The target is an HPr family phosphocarrier protein from Bacillota.

Target sequence: MREFTVMFHSVNEIAQFATIANRQPFPVHFNYKDSRLDAKSILSLCALPLQTPVSVELPDRAADGSFLSDIAQFLCDPDA

Starting binder sequence: NKLSFLFFTKEDLEKFIELFKQLANDTDDEELKKIIEQKIKEFEEFIEKIKNEELSEKEIEETFKKYDKFFLKYVIAKLEAEKNN

This is the structural model for those sequences.
Amino acid sequence: MREFTVMFHSVNEIAQFATIANRQPFPVHFNYKDSRLDAKSILSLCALPLQTPVSVELPDRAADGSFLSDIAQFLCDPDA
Amino acid sequence: NKLSFLFFTKEDLEKFIELFKQLANDTDDEELKKIIEQKIKEFEEFIEKIKNEELSEKEIEETFKKYDKFFLKYVIAKLEAEKNN
């Protein structure tokens, strides 16, 4: 599993991320408040905070495709 | 799965409703707009039933998946239409 940090500044960005995640043949999950949220579920993603770094997790093999470039706009520094 | 619903605060519900109200206001299709607004109202009633403990765990899970699928389908279609502009 590979882990990245993302930040959403609006609910529209959450919707964009969910759209990208739904195109993928592999699972994508957020780890937030000891829960594992399905990134393919728009309702689940609305539980994520705005303006806050959150951890997203995907299979190691998923890093070989275009997914990372598609979500690059959301990536942030975990120290932010 | 239903523990995710317990995670669903008043603020989370407001974010969801805000998103879909924005999408409903952006559509030129008045029939689709009415459908989306009705689904938002139904979702608010669903949340109220959860708070009042009127639904079983199975009913909550099935209804959540139904609304999630409907709203996701609309979001994907809307965002893809915007890319073609």

All structures and outcomes here are computed, and none has been checked by experiment.

Problem: How do F64→W and Y67→A, in binder helix 4, affect the starting design?

Solution: The score is about level, so the starting design remains the incumbent. Tryptophan rests against target L43 as phenylalanine did, and binder position 67 only grazes that leucine before and after.

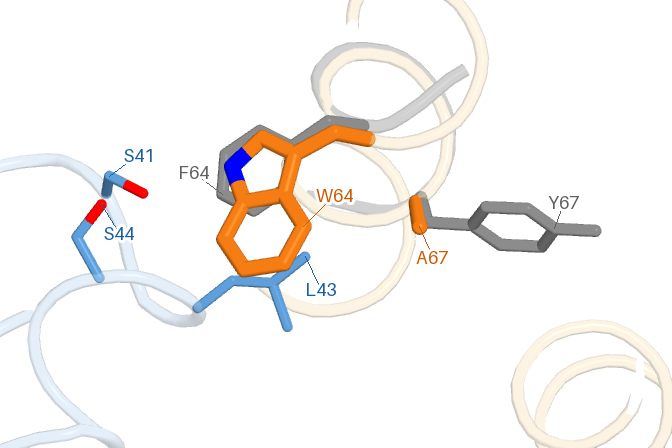
F64→W and Y67→A near target S41, L43 and S44, with old side chains gray, new ones orange and target residues blue. The close-ups each come from a single predicted structure, whose polar contacts are dashed; only those that persist from model to model count as bonds in the text.

Problem: What follows from L19→V, F64→L and L72→A?

Solution: The variant is expected to be a weaker binder and is dropped. It has no reliable pose. All three mutations shrink hydrophobic side chains, which may loosen the cover over target V11, A15, L43, N22 and I42.

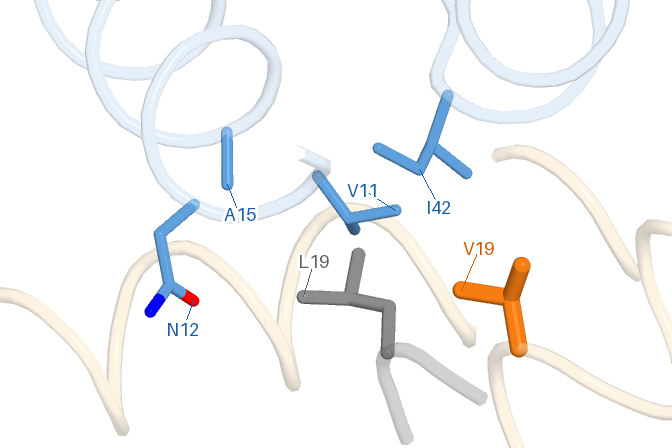
L19→V with target V11, N12, A15 and I42.

Problem: How does the binder fare with K15→H and D68→P?

Solution: It is predicted to bind much more weakly, so the incumbent stands. The variant cannot be placed with confidence. Binder K15 hydrogen-bonded to the backbone of target C46 and L48, and D68 to target S41 and the backbone of I42 and L43. Histidine may lack the reach, while proline has no polar side chain and can distort a helix.

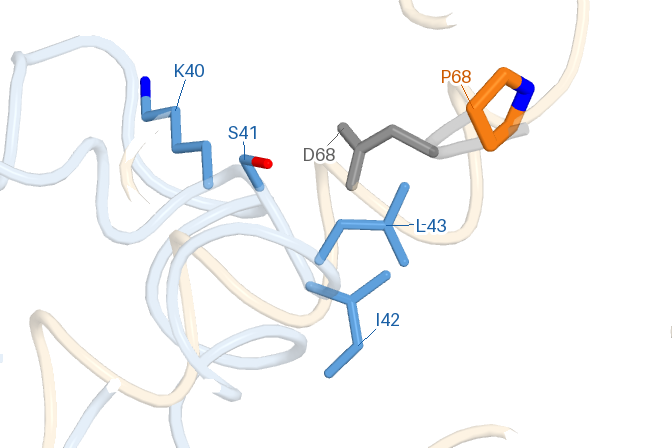
D68→P, overlaid on the earlier pose, with target S41, I42 and L43.

Problem: What do K65→E and L79→V do in helix 4?

Solution: This variant is far superior by the score and becomes the incumbent. V79 keeps leucine's contacts with target A15 and Q16 and adds T19, while binder V75 gains target I42. The shorter side chain may let the helices settle together, though E65, without a lasting target contact, could also contribute.

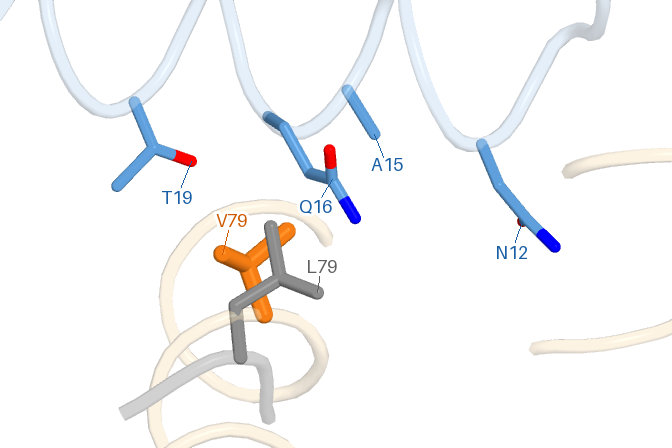
L79→V with target A15, Q16 and T19.

Problem: What is the effect of F43→N and F71→L?

Solution: A much weaker binder is expected, and neither mutation is kept. L71 leans more fully on target I42, but binder N43 gives up the ring's contact with target L43. A small polar residue probably serves this hydrophobic spot poorly.

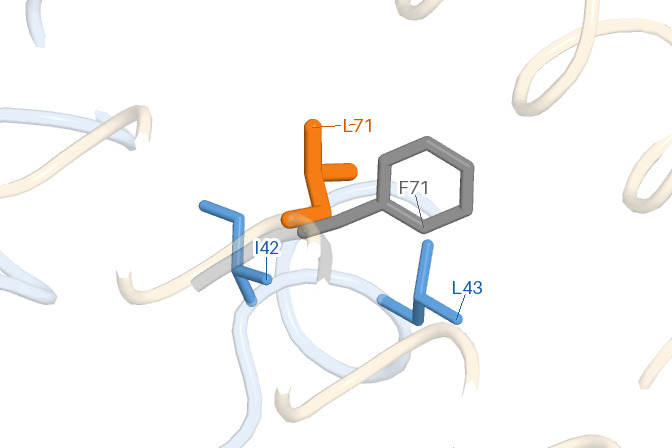
F71→L with target I42 and L43.

Problem: Where do L6→I, F7→N and F64→E leave the design?

Solution: It is far inferior by the score, and the incumbent stays. None of the new residues holds a target contact. Binder position 6 leaves target S44, and both F64 and F43 contacts with target L43 disappear. A charge at 64 seems ill suited to that leucine, although the mutations cannot be separated.

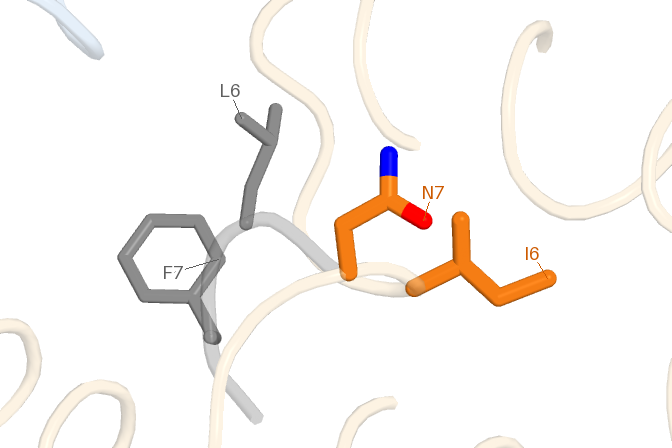
F7→N and L6→I, with the old binder overlaid on the new pose and no target residue close enough to draw.

Problem: What happens with F64→L and L72→H?

Solution: Binding is predicted to be much weaker, so the pair is discarded. L64 still meets target L43. H72 gains a hydrogen bond to target N22 but loses I42, and binder F43 slips off target L43. The polar bond apparently does not repay the lost hydrophobic packing.

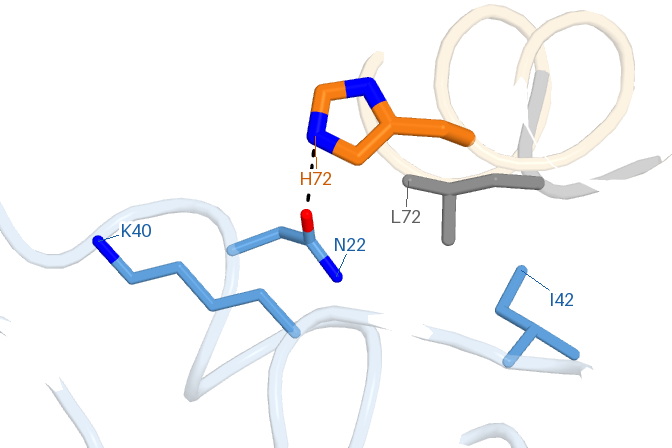
L72→H with target N22, K40 and I42.

Problem: How do F16→L, L72→I and I76→L compare with the incumbent?

Solution: The variant is expected to be a far weaker binder and is set aside. The contacts do not explain this: I72 retains target N22 and I42, L76 retains T19, and L16 adds C46 to L43.

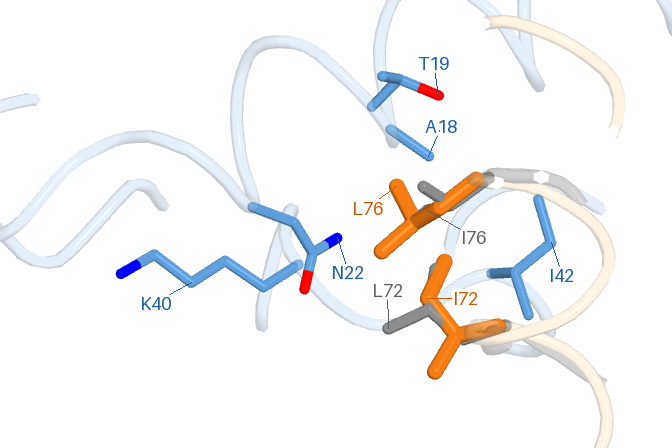
L72→I and I76→L with target A18, T19, N22 and I42.

Problem: What comes of D12→S, V75→T and K83→E?

Solution: The variant is predicted to bind more tightly and takes over as incumbent. Binder K83 sat near the like charge of target R23, whereas E83 forms a salt bridge with it, a plausible source of the gain. T75 preserves contacts with target A15 and I42, S12 stays marginal, and binder K15 adds target I14 and L50.

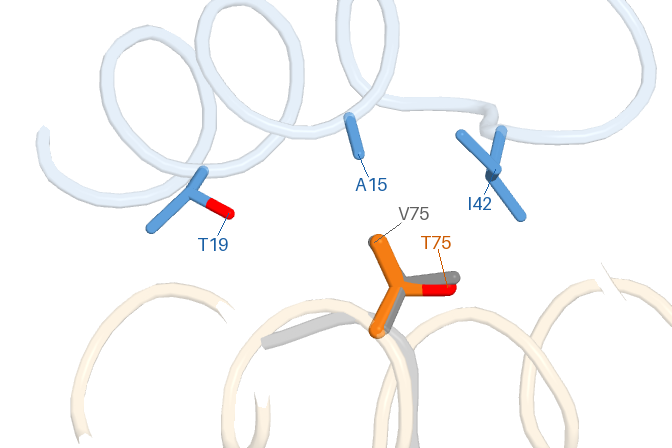
V75→T with target A15, T19 and I42.

Problem: What results from F16→L with L72→M?

Solution: A stronger binder is expected, and both mutations carry forward. L16 touches target C46 as well as L43. M72 keeps target I42 and trades N22 for A18, perhaps because flexible methionine fits between those nonpolar residues. F16→L also appeared in a much poorer variant, so its partners evidently matter.

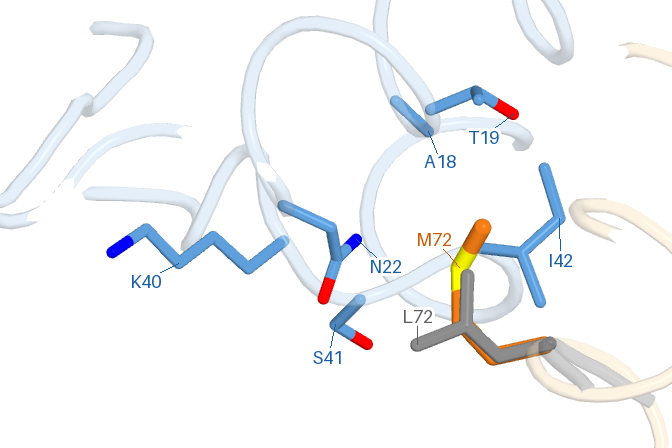
L72→M with target A18, N22 and I42.

Problem: What do L6→K in helix 1 and I40→L in helix 3 change?

Solution: Predicted binding is about the same, and the incumbent is retained. Binder position 6 loses target L37 and A47, but its neighbors F7 and F8 gain contacts that may compensate. Binder position 40 has no persistent target contact either way.

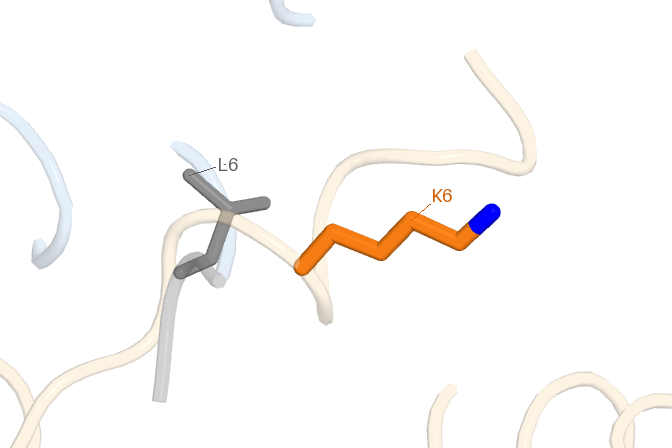
L6→K, with the old binder overlaid on the new pose and no target residue within drawing range.

Problem: How does the design respond to F7→E and N84→A?

Solution: It is far inferior by the score, and both mutations are dropped. Binder F7 lay against target L43, whereas E7 merely brushes target K33. Position 84 has no stable contact in either form, which points toward the lost ring.

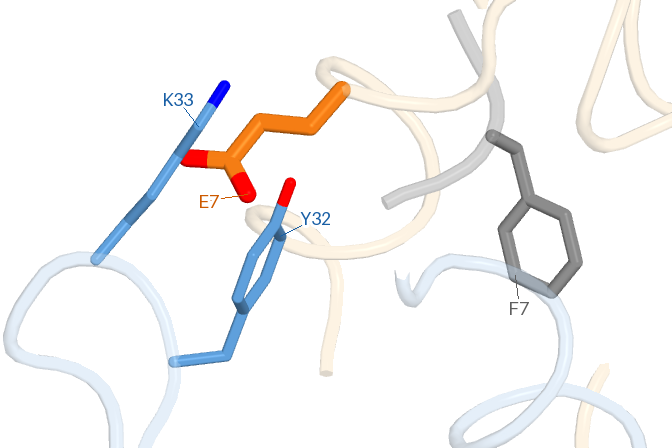
F7→E, with the old binder overlaid on the new pose, near target Y32 and K33.

Problem: What is the outcome of K10→E and Y67→F?

Solution: The variant is expected to bind about as well, leaving the incumbent in place. Binder position 10 holds no target contact, and position 67 still only skims target L43, so its hydroxyl seems dispensable.

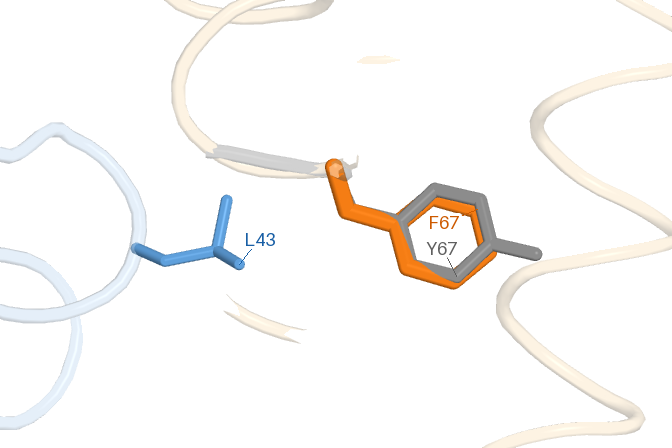
Y67→F with target L43.

Problem: What happens when F7→E is paired with E82→K?

Solution: The variant is predicted to bind far more weakly and is not kept. Binder position 7 again loses target L43, while position 82 engages nothing before or after. A new contact between binder F8 and target A47 seems insufficient to compensate.

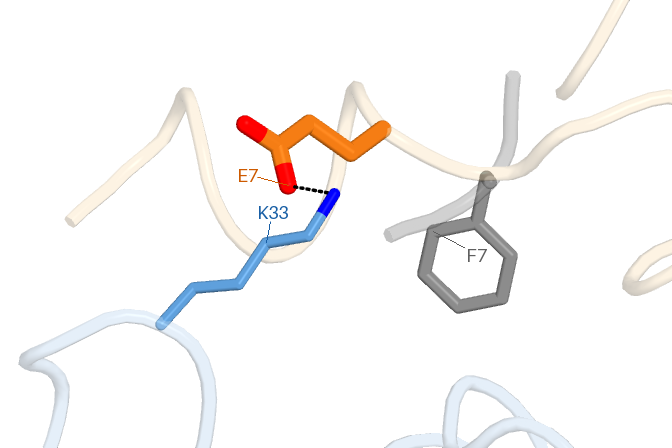
F7→E, with the old binder overlaid on the new pose, near target K33.

Problem: What about F7→E together with E11→G and E59→Q?

Solution: This is expected to be a much weaker binder, so the incumbent holds. Binder positions 7 and 20 both leave target L43, G11 just grazes target C46, and Q59 makes no lasting contact. F7→E is never tested alone, but similar losses with different partners strongly implicate it.

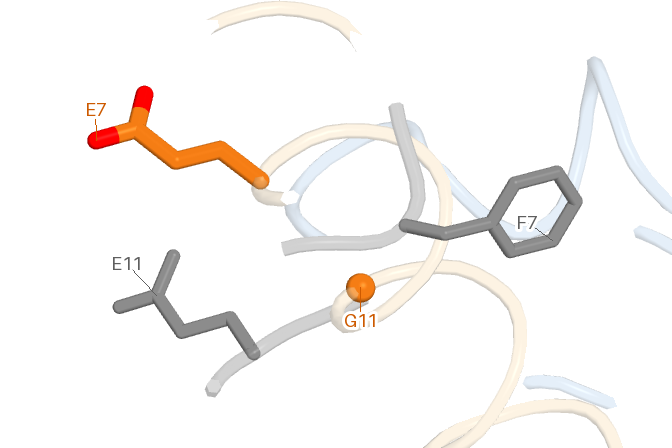
F7→E and E11→G, with the old binder overlaid on the new pose and no target residue near enough to draw.

Problem: How do Q22→H, D68→E and E80→A fare?

Solution: The score rates the variant far inferior, and it is discarded. E68 reproduces aspartate's hydrogen bonds, but H22 loses the one to target N12, and A80 gives up a salt bridge with target R23. Those losses may be responsible, though the longer side chain at 68 could also cause strain.

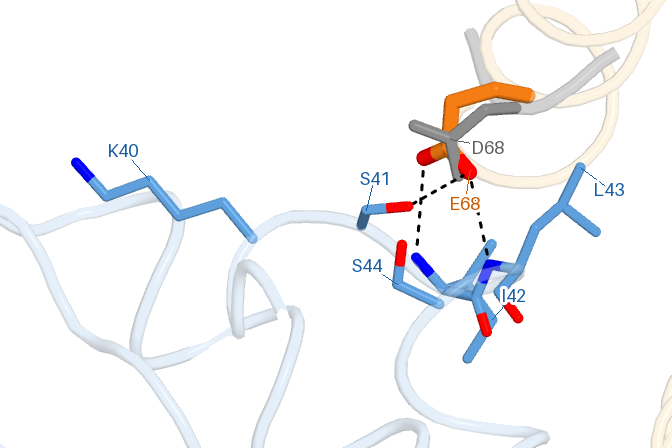
D68→E with target S41, I42 and L43.

Problem: What follows from Q22→H, D68→M and M72→W?

Solution: Much weaker binding is predicted, and the incumbent is unchanged. No trustworthy pose emerges, so explanations are tentative. Methionine cannot replace the hydrogen bonds of binder D68, tryptophan may crowd target A18 and I42, and the bond to target N12 is again at risk.

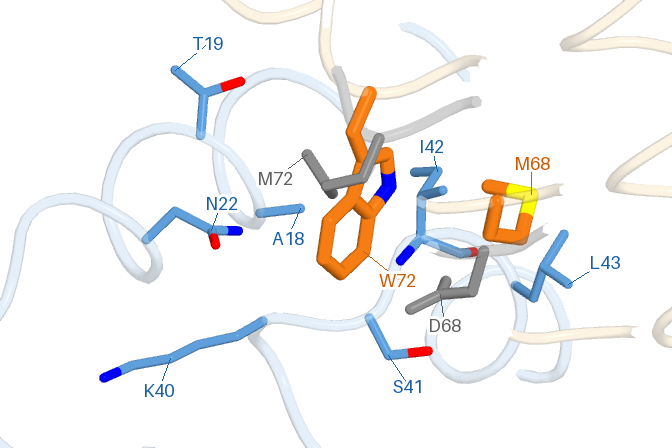
M72→W and D68→M, overlaid on the earlier pose, with target A18, S41, I42 and L43.

Problem: What do S12→Y, F20→Y and I76→H do?

Solution: They give a variant that is far inferior by the score and is set aside. Y12 lies against target C46 and A47 and hydrogen-bonds to the L43 backbone. However, Y20 leaves target L43, H76 keeps T19 but loses N22, and binder K15 and L16 lose packing on target C46. The bulky tyrosine at 12 may displace its neighbors.

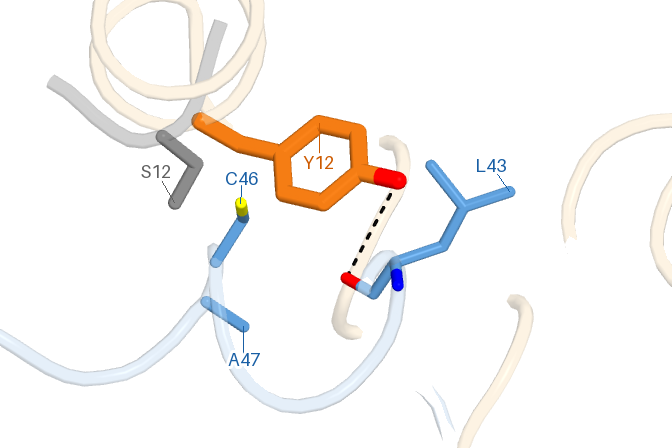
S12→Y with target L43, C46 and A47.

Problem: What is the effect of F5→W, L16→A and F71→H?

Solution: The variant is predicted to bind more weakly and is dropped. W5 loses target K33, and A16 hardly reaches target L43 and C46. H71 gains packing on target I42 and L43, but binder F20 and F43 lose L43, suggesting a loosened hydrophobic cluster.

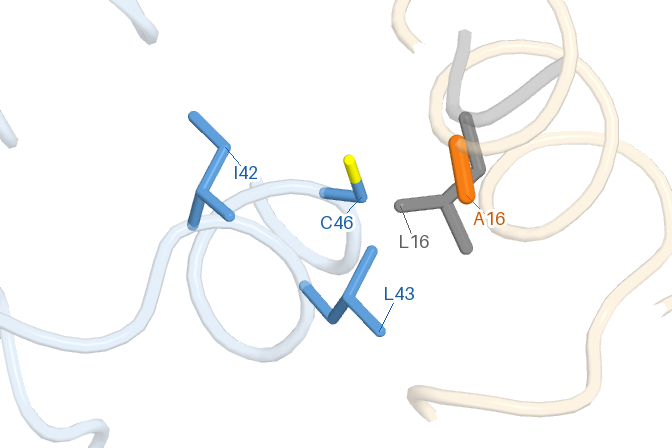
L16→A with target I42, L43 and C46.

The best design is the standing incumbent, which carries D12→S, F16→L, K65→E, L72→M, V75→T, L79→V and K83→E. It is expected to be a much stronger binder than the start, and its interface is predicted with confidence.

Final binder sequence: NKLSFLFFTKESLEKLIELFKQLANDTDDEELKKIIEQKIKEFEEFIEKIKNEELSEKEIEETFEKYDKFFMKYTIAKVEAEENN

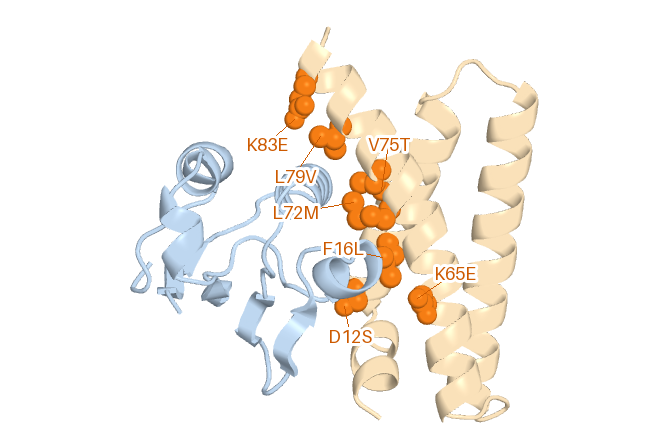
The final complex, with the target pale blue, the binder pale orange and side chains that differ from the start as orange spheres.

The predictions favor a hydrophobic enclosure around target L43, built from binder F7, L16, F20, F43 and a large aromatic at 64. Along helix 4, they favor methionine at 72 against target A18 and I42, isoleucine at 76 against T19 and N22, and compact side chains at 75 and 79 against A15.

Polar contacts frame this core: binder D68 bonds to target S41 and the adjoining backbone, binder K15 to the backbone of target C46 and L48, and binder Q22 to target N12. Glutamates at binder positions 80 and 83 suit target R23.

Since every variant combines mutations, these preferences are inferences. The predictions argue against charged or small polar replacements in the cluster around target L43, against disturbing the polar anchors, and against trading hydrophobic packing for a new hydrogen bond.